Substitutions in a minibinder against a GNAT family N-acetyltransferase

The target is a GNAT family N-acetyltransferase from Actinomycetes.

Target sequence: MRRKRTAGASREPTPARGTLVHVSYDSPAARELTRALHAEQRATYGRADDPEATEPAEFAPPKGAFLVVVRPGGAALACGGWRTAAGATAEIKRMYVSPAARGHGLGSHILAALESDARSHGMTRVILETGVRNLAALALYTRRGYAPIAPYVAGRDPRVNRALGKPLVAGG

Starting binder sequence: MTEEDYEKLKEKLGEDYEVKAALLLRHEEDGSLTLDLFIEVEDKDGKLYDFSYSLEDVESEDDFDKFDFDEIIDEVLEEVFN

Here is the predicted structure of the unmutated complex.
Amino acid sequence: MRRKRTAGASREPTPARGTLVHVSYDSPAARELTRALHAEQRATYGRADDPEATEPAEFAPPKGAFLVVVRPGGAALACGGWRTAAGATAEIKRMYVSPAARGHGLGSHILAALESDARSHGMTRVILETGVRNLAALALYTRRGYAPIAPYVAGRDPRVNRALGKPLVAGG
Amino acid sequence: MTEEDYEKLKEKLGEDYEVKAALLLRHEEDGSLTLDLFIEVEDKDGKLYDFSYSLEDVESEDDFDKFDFDEIIDEVLEEVFN
């Protein structure tokens, strides 16, 4: 069977273009992407949290945000959100880039936008969890300055999940 | 960033590097627009370099011409090669 036919250099659209928009977590674009994330996680790891069990208010300003990248014409390419965990600590959740949009650095760009938005709302620290086998996500977060932290969710298996964090302010 | 500017960056980095770029229009809470240019460079060993640049208070994504791309190229080359 043939591999993906778009692996060559001439097939990559560059630069990727889109509009980063704040949306409600229960919007159609957010649901499309979080359902795709859920399906991918189940296919890869056998289990995944139900994204629709989370209340949309958790990702609502000023204590959170949910962002999507849409291309001209409205296709939903990528998403992520932050919510207040405790005090001035933001937790990143629901990071996803659709397979068709991978290879353009959108994950890094959405993460940067979430960090900036959280900081603009007074957050001074960001944390997240990721699977220990998700090497692409671990590389992304490490490159963005995230470092291991103590687990913050009761009942997590440390052989499966890893908690990471970083400060949002350089000094001052 | 035009495709011409993107190709200029690729040419100066050379064949041992891969470049990814995205231009994203972002809506601020106050109704203003910010245009973000993101650049990611990967060397042959898999090391990644990230660069981000922003133009605040733009009218649309067509304001990408207001980026000083020659200066951006110089900064990327300085970081990657030094």

All structures and outcomes here come from computation, and none has been measured in an experiment.

Design 1. L23I changes a residue in the binder's first strand, where L23 forms backbone hydrogen bonds with target A16 and G18. When L23I is modeled, the complex is strongly destabilized relative to the starting design. The variant has no reliable predicted placement on the target. The original bonds involve only the main chain, so they do not explain why a leucine isomer fares so poorly. The starting design remains the current lead.

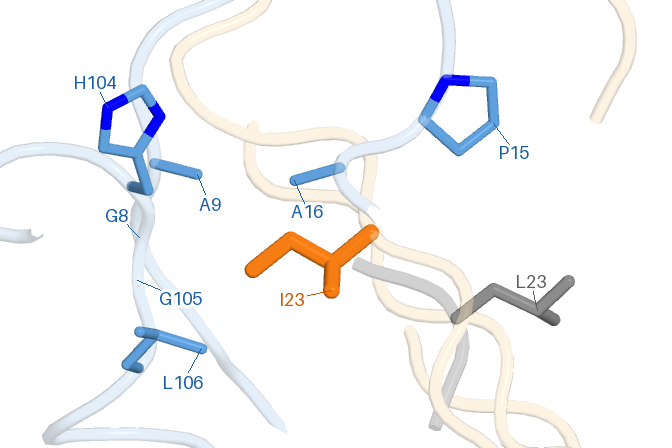
L23I with target P15, A16 and H104 to L106, showing the old side chain in gray, the new one in orange and target residues in blue. Dashes in these pictures mark polar contacts in a single prediction; a bond that most other predictions lack is treated as absent in the text.

Design 2. L25A shortens a side chain farther along the same strand, where L25 pairs through its backbone with target G18 and L20. The substitution appears highly detrimental to predicted binding and is dropped. The model cannot place this variant with confidence. Alanine can make the same backbone bonds but is less inclined to form a strand, and losing the leucine's bulk may also loosen the packing that holds this segment in position.

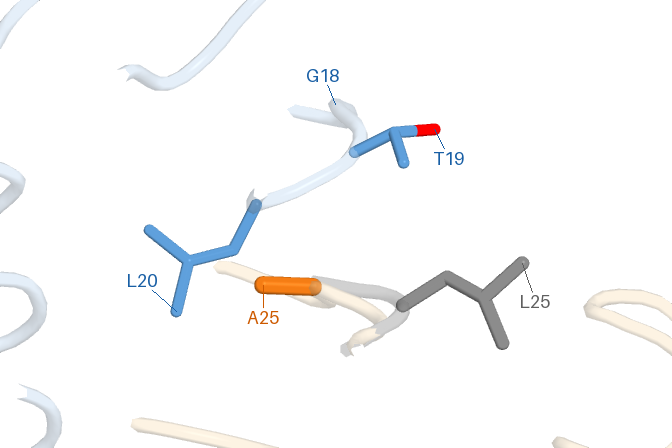
L25A overlaid on the earlier design's pose, with target G18, T19 and L20.

Design 3. A22N puts a polar amide in the first strand, where A22 only rests against target A16. If A22N is introduced, binding is predicted to improve greatly, and this design becomes the current lead. N22 keeps the A16 contact, reaches target L106 and H109, and hydrogen bonds to H109 and to the backbone of H104 and G105. Elsewhere, binder A21 gains a backbone bond with target H104, binder F38 meets target S108, and binder E42 forms a salt bridge with target R143. Asparagine can both donate and accept hydrogen bonds, which probably lets it tie the strand to the target loop and the helix that follows.

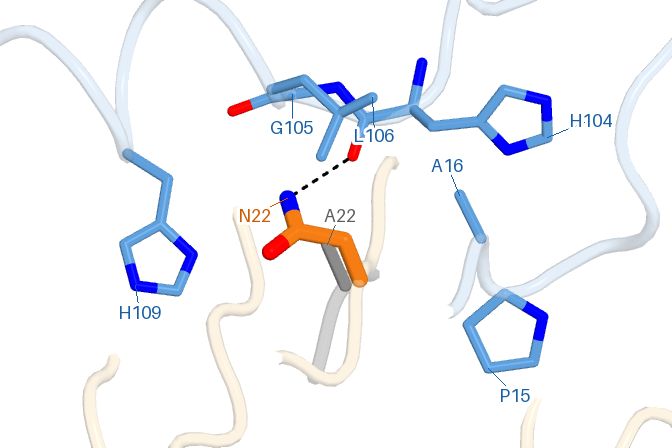
A22N with target P15, A16, H104, G105, L106 and H109.

Design 4. L23T returns to position 23, where the leucine in the current lead touches target R17 as well as pairing with A16 and G18. The L23T variant, modeled in complex with the target, is seemingly a stronger binder, and it is carried forward with A22N. T23 keeps the backbone bonds and gives up the R17 contact. Binder Y6 gains a contact with target P15, while binder A21 loses its bond to target H104. A small, polar, strand-favoring residue may suit a spot beside an arginine. Isoleucine also favors strands, so that property alone is an unlikely explanation, although L23I was tested without N22.

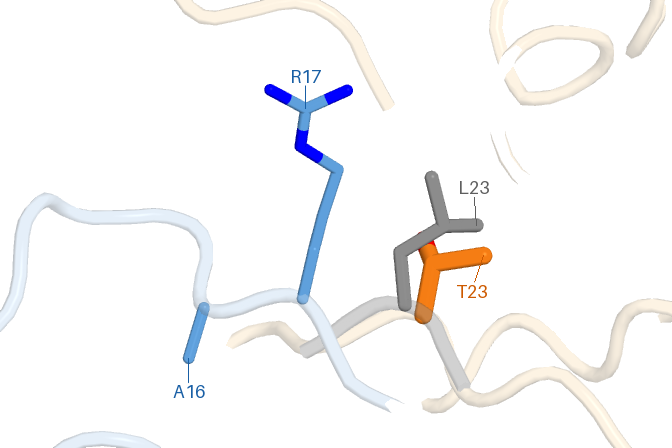
L23T with target A16 and R17.

Design 5. E3F places an aromatic ring in the binder's first helix, where E3 only grazes target T14 and P15. The short version for E3F: likely much worse binding. No dependable pose emerges, and the current lead stands. Such light contacts do not account for so large an effect, though a bulky hydrophobic group may be hard to accommodate here.

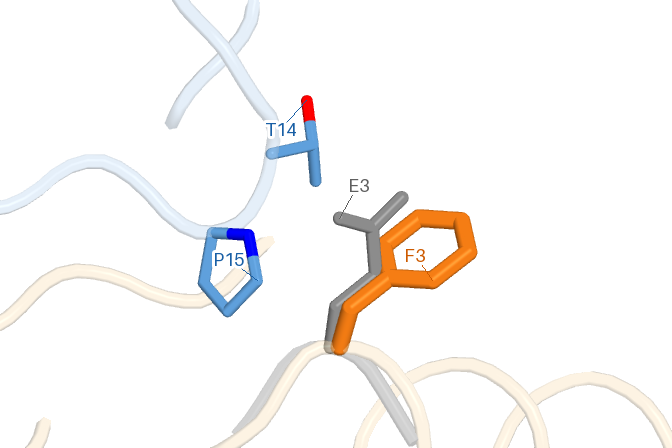
E3F superimposed on the earlier design's pose, with target T14 and P15.

Design 6. N22Q lengthens the amide side chain by a methylene group. N22 sits against target A16, L106 and H109, with hydrogen bonds to H109 and the backbone of H104 and G105. When N22Q is modeled, the complex is severely destabilized, so N22 stays. The variant's position on the target is uncertain. Since the functional group is the same, reach is the likely issue: alanine offers no side-chain hydrogen bonds, and glutamine probably carries its amide past the partners that asparagine meets.

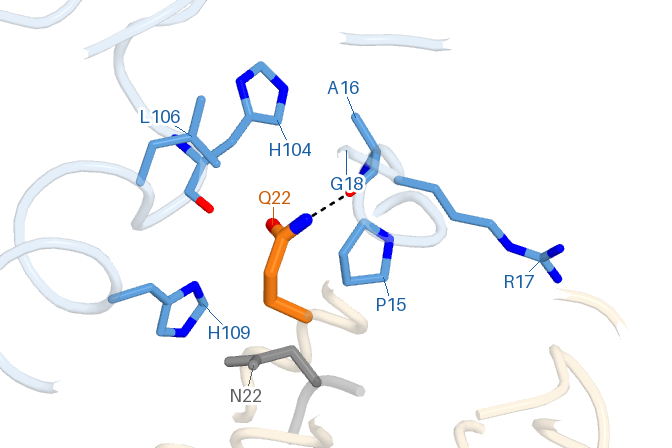
N22Q with target P15 to G18, H104, L106 and H109.

Design 7. F38W enlarges an aromatic residue in the binder's second strand, where F38 lies against target S108 and H109. F38W appears beneficial to predicted binding and joins A22N/L23T in the current lead. W38 retains both contacts and extends to target A112 and R144. The broader indole ring probably covers more of the helical surface, and an arginine side chain is a good packing partner for an aromatic face.

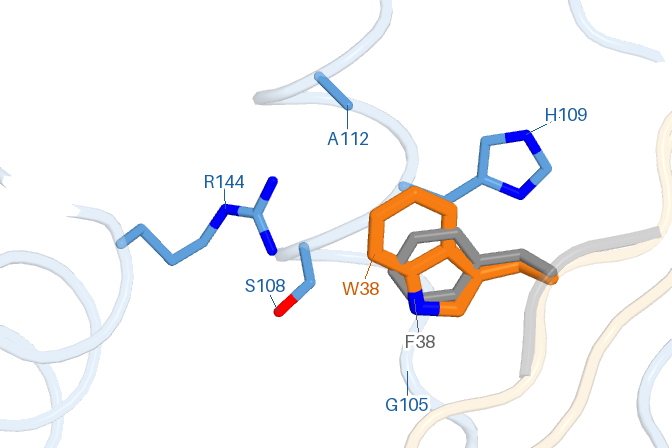
F38W with target G105, S108, H109, A112 and R144.

Design 8. F64I swaps an aromatic side chain for an aliphatic one in a binder loop, where F64 contacts target R17. If F64I is introduced, binding is expected to stay about the same, and the substitution is not kept. I64 still touches R17, while binder A21 loses its contact with target P15. Either hydrophobic residue seems able to rest against the arginine, suggesting that the ring is not essential.

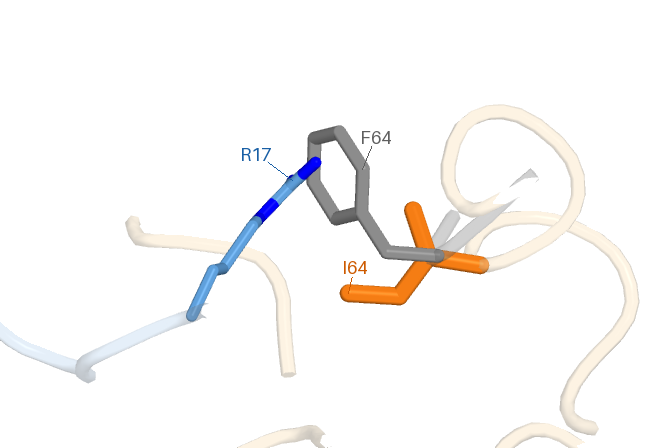
F64I with target R17.

Design 9. E42D shortens an acidic residue in the second strand, where E42 now makes only marginal contact with target R143. The E42D variant, modeled with the target, is seemingly no different as a binder, so the current lead keeps E42. D42 does form a salt bridge with R143. Both residues offer a negative charge, and a closer ion pair may add little if it must compete with water.

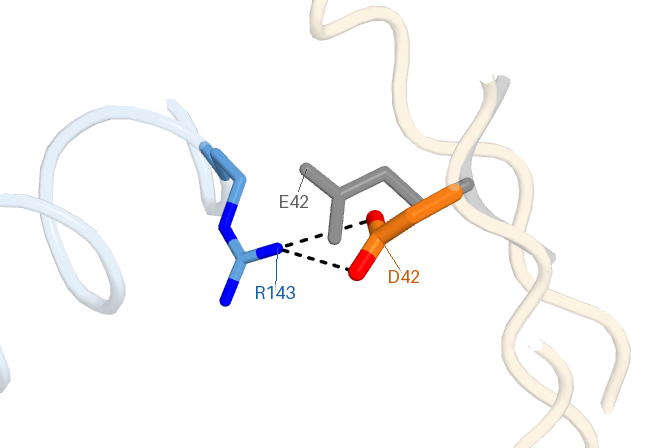
E42D with target R143.

Design 10. E40K reverses a charge in the second strand, where E40 hydrogen bonds to target S108. In short, E40K likely means far weaker binding, and it is set aside. The prediction yields no trustworthy arrangement of the complex. Lysine cannot accept a hydrogen bond as the carboxylate does, and its positive charge may be unwelcome on a part of the target that carries R143 and R144.

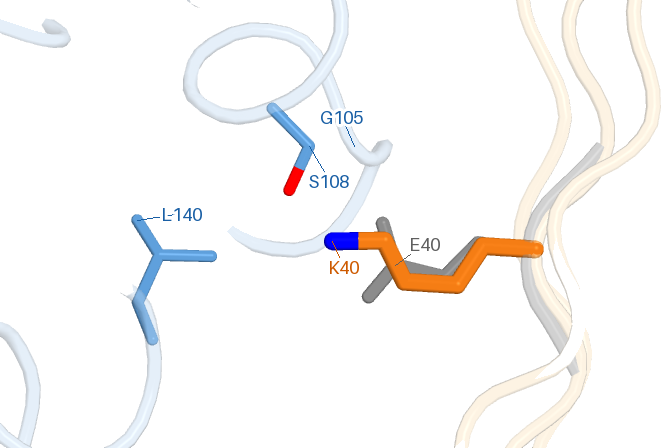
E40K laid onto the earlier design's pose, with target G105, S108 and L140.

Design 11. L24I moves a side-chain branch closer to the backbone in the first strand, where L24 nestles against target G18, L20, V69, L106 and H109. When L24I is modeled, the complex is destabilized, and L24 is retained. I24 touches the same residues, and binder R26 gains a contact with target L20, so no lost partner explains the result. Leucine's shape may simply fit this largely hydrophobic patch better.

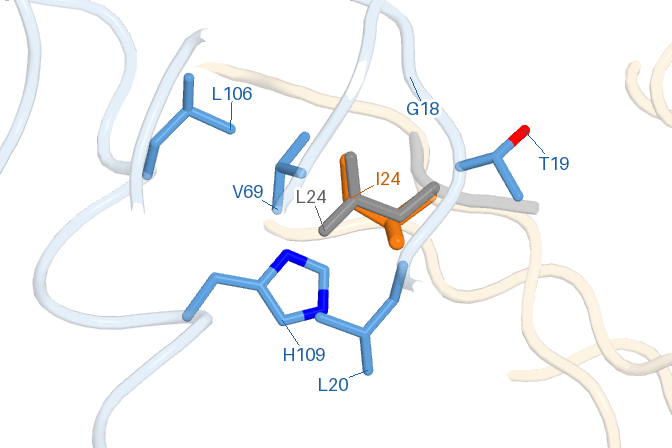
L24I with target G18, T19, L20, V69, L106 and H109.

Design 12. E61R reverses a charge in a binder loop. E61 touches target P72 in the current lead and formed a salt bridge with target R17 in the starting design. E61R appears very harmful to predicted binding and is not adopted. R61 hydrogen bonds to target T19 and the backbone of G18, and binder E3 settles against target T14. These gains do not explain the outcome. Possible costs are repulsion from R17 and intrusion on the target segment that pairs with the binder's first strand.

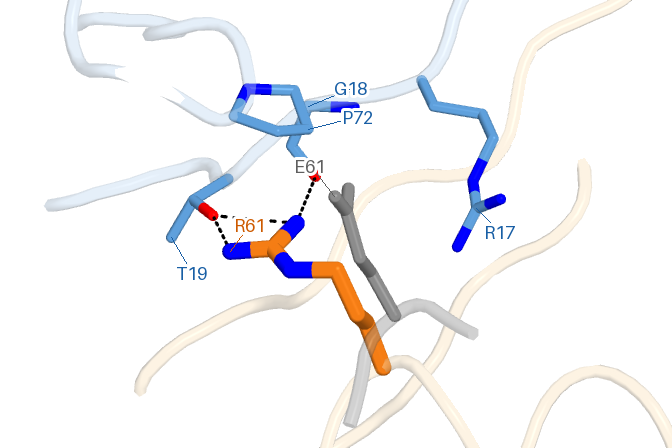
E61R with target R17, G18, T19 and P72.

Design 13. E61D shortens the same residue, which rests on target P72, while preserving its charge. If E61D is introduced, predicted binding stays about the same, and the current lead is unchanged. D61 only brushes target R17 and P72. Taken with E61R, this suggests that charge matters more here than close packing on the proline.

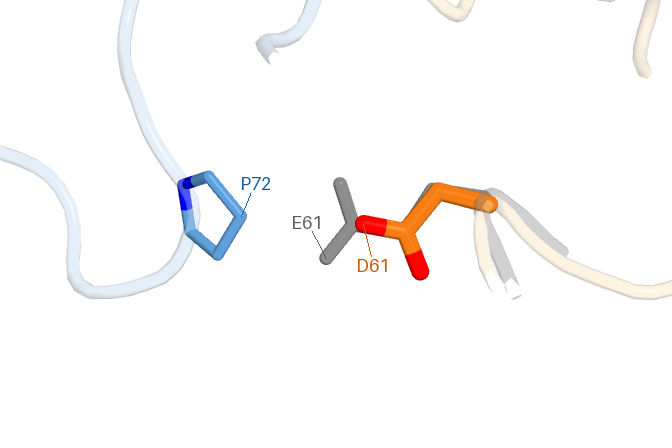
E61D with target P72.

Design 14. E40R puts a guanidinium group in place of the carboxylate that hydrogen bonds to target S108. The E40R variant is seemingly a much weaker binder in the model, so E40 stays. As with lysine, no convincing pose is found. Both basic residues remove an acceptor and add a longer, positive side chain near target R143 and R144, and these designs cannot separate those possible causes.

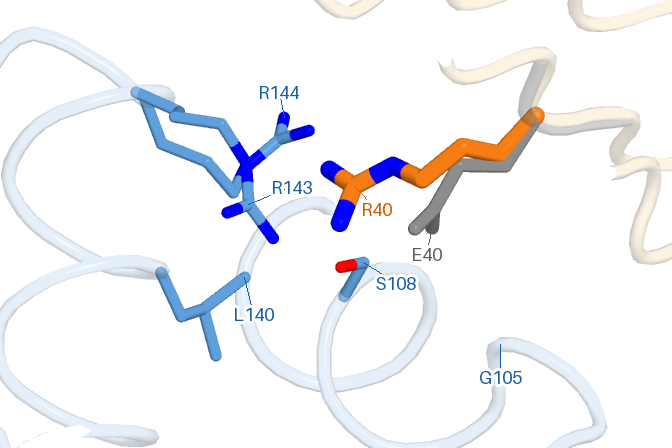
E40R overlaid on the earlier design's pose, with target G105, S108, L140, R143 and R144.

Design 15. K20Q removes a positive charge from the first strand, where K20 lies along target G103, H104 and G105. The short version for K20Q: likely no change in binding, and K20 is kept. Q20 still contacts G103 and H104 and hydrogen bonds to the backbone of G105. A long polar side chain seems sufficient here, charged or not.

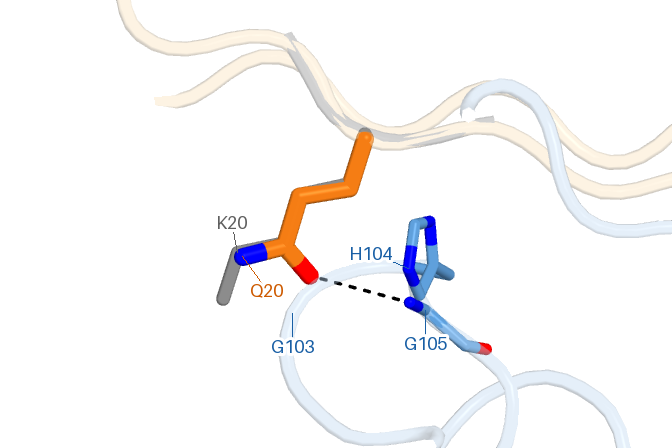
K20Q with target G103, H104 and G105.

The best design overall is design 7, A22N/L23T/F38W. Its interface is modeled with confidence, and it is predicted to bind far better than the starting design.

Final binder sequence: MTEEDYEKLKEKLGEDYEVKANTLLRHEEDGSLTLDLWIEVEDKDGKLYDFSYSLEDVESEDDFDKFDFDEIIDEVLEEVFN

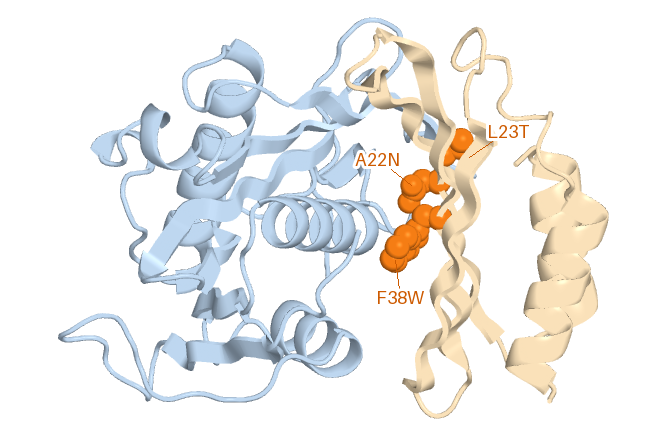
The whole final complex, with the target in pale blue, the binder in pale orange and the side chains that differ from the start as orange spheres.

Against this target, the predictions favor a binder strand, positions 21 to 25, that pairs through its backbone with target A16, G18 and L20. Along it they favor asparagine at 22 to hydrogen bond with the target's H104 to H109 region, threonine at 23, leucine at 24 to fit against target V69 and L106, and leucine over alanine at 25. On the second strand they favor tryptophan at 38, spanning target S108, H109, A112 and R144, and glutamate at 40 to bond with S108.

There is more latitude at the binder's other tested contacts: lysine or glutamine at 20, either acidic residue at 42 and 61, and phenylalanine or isoleucine at 64. The predictions argue against positive charge at 40 or 61, near the target's arginines, and against phenylalanine at 3. They also disfavor the seemingly conservative N22Q, L23I and L24I, which suggests that side-chain length and shape matter along the pairing strand even when the chemistry is preserved.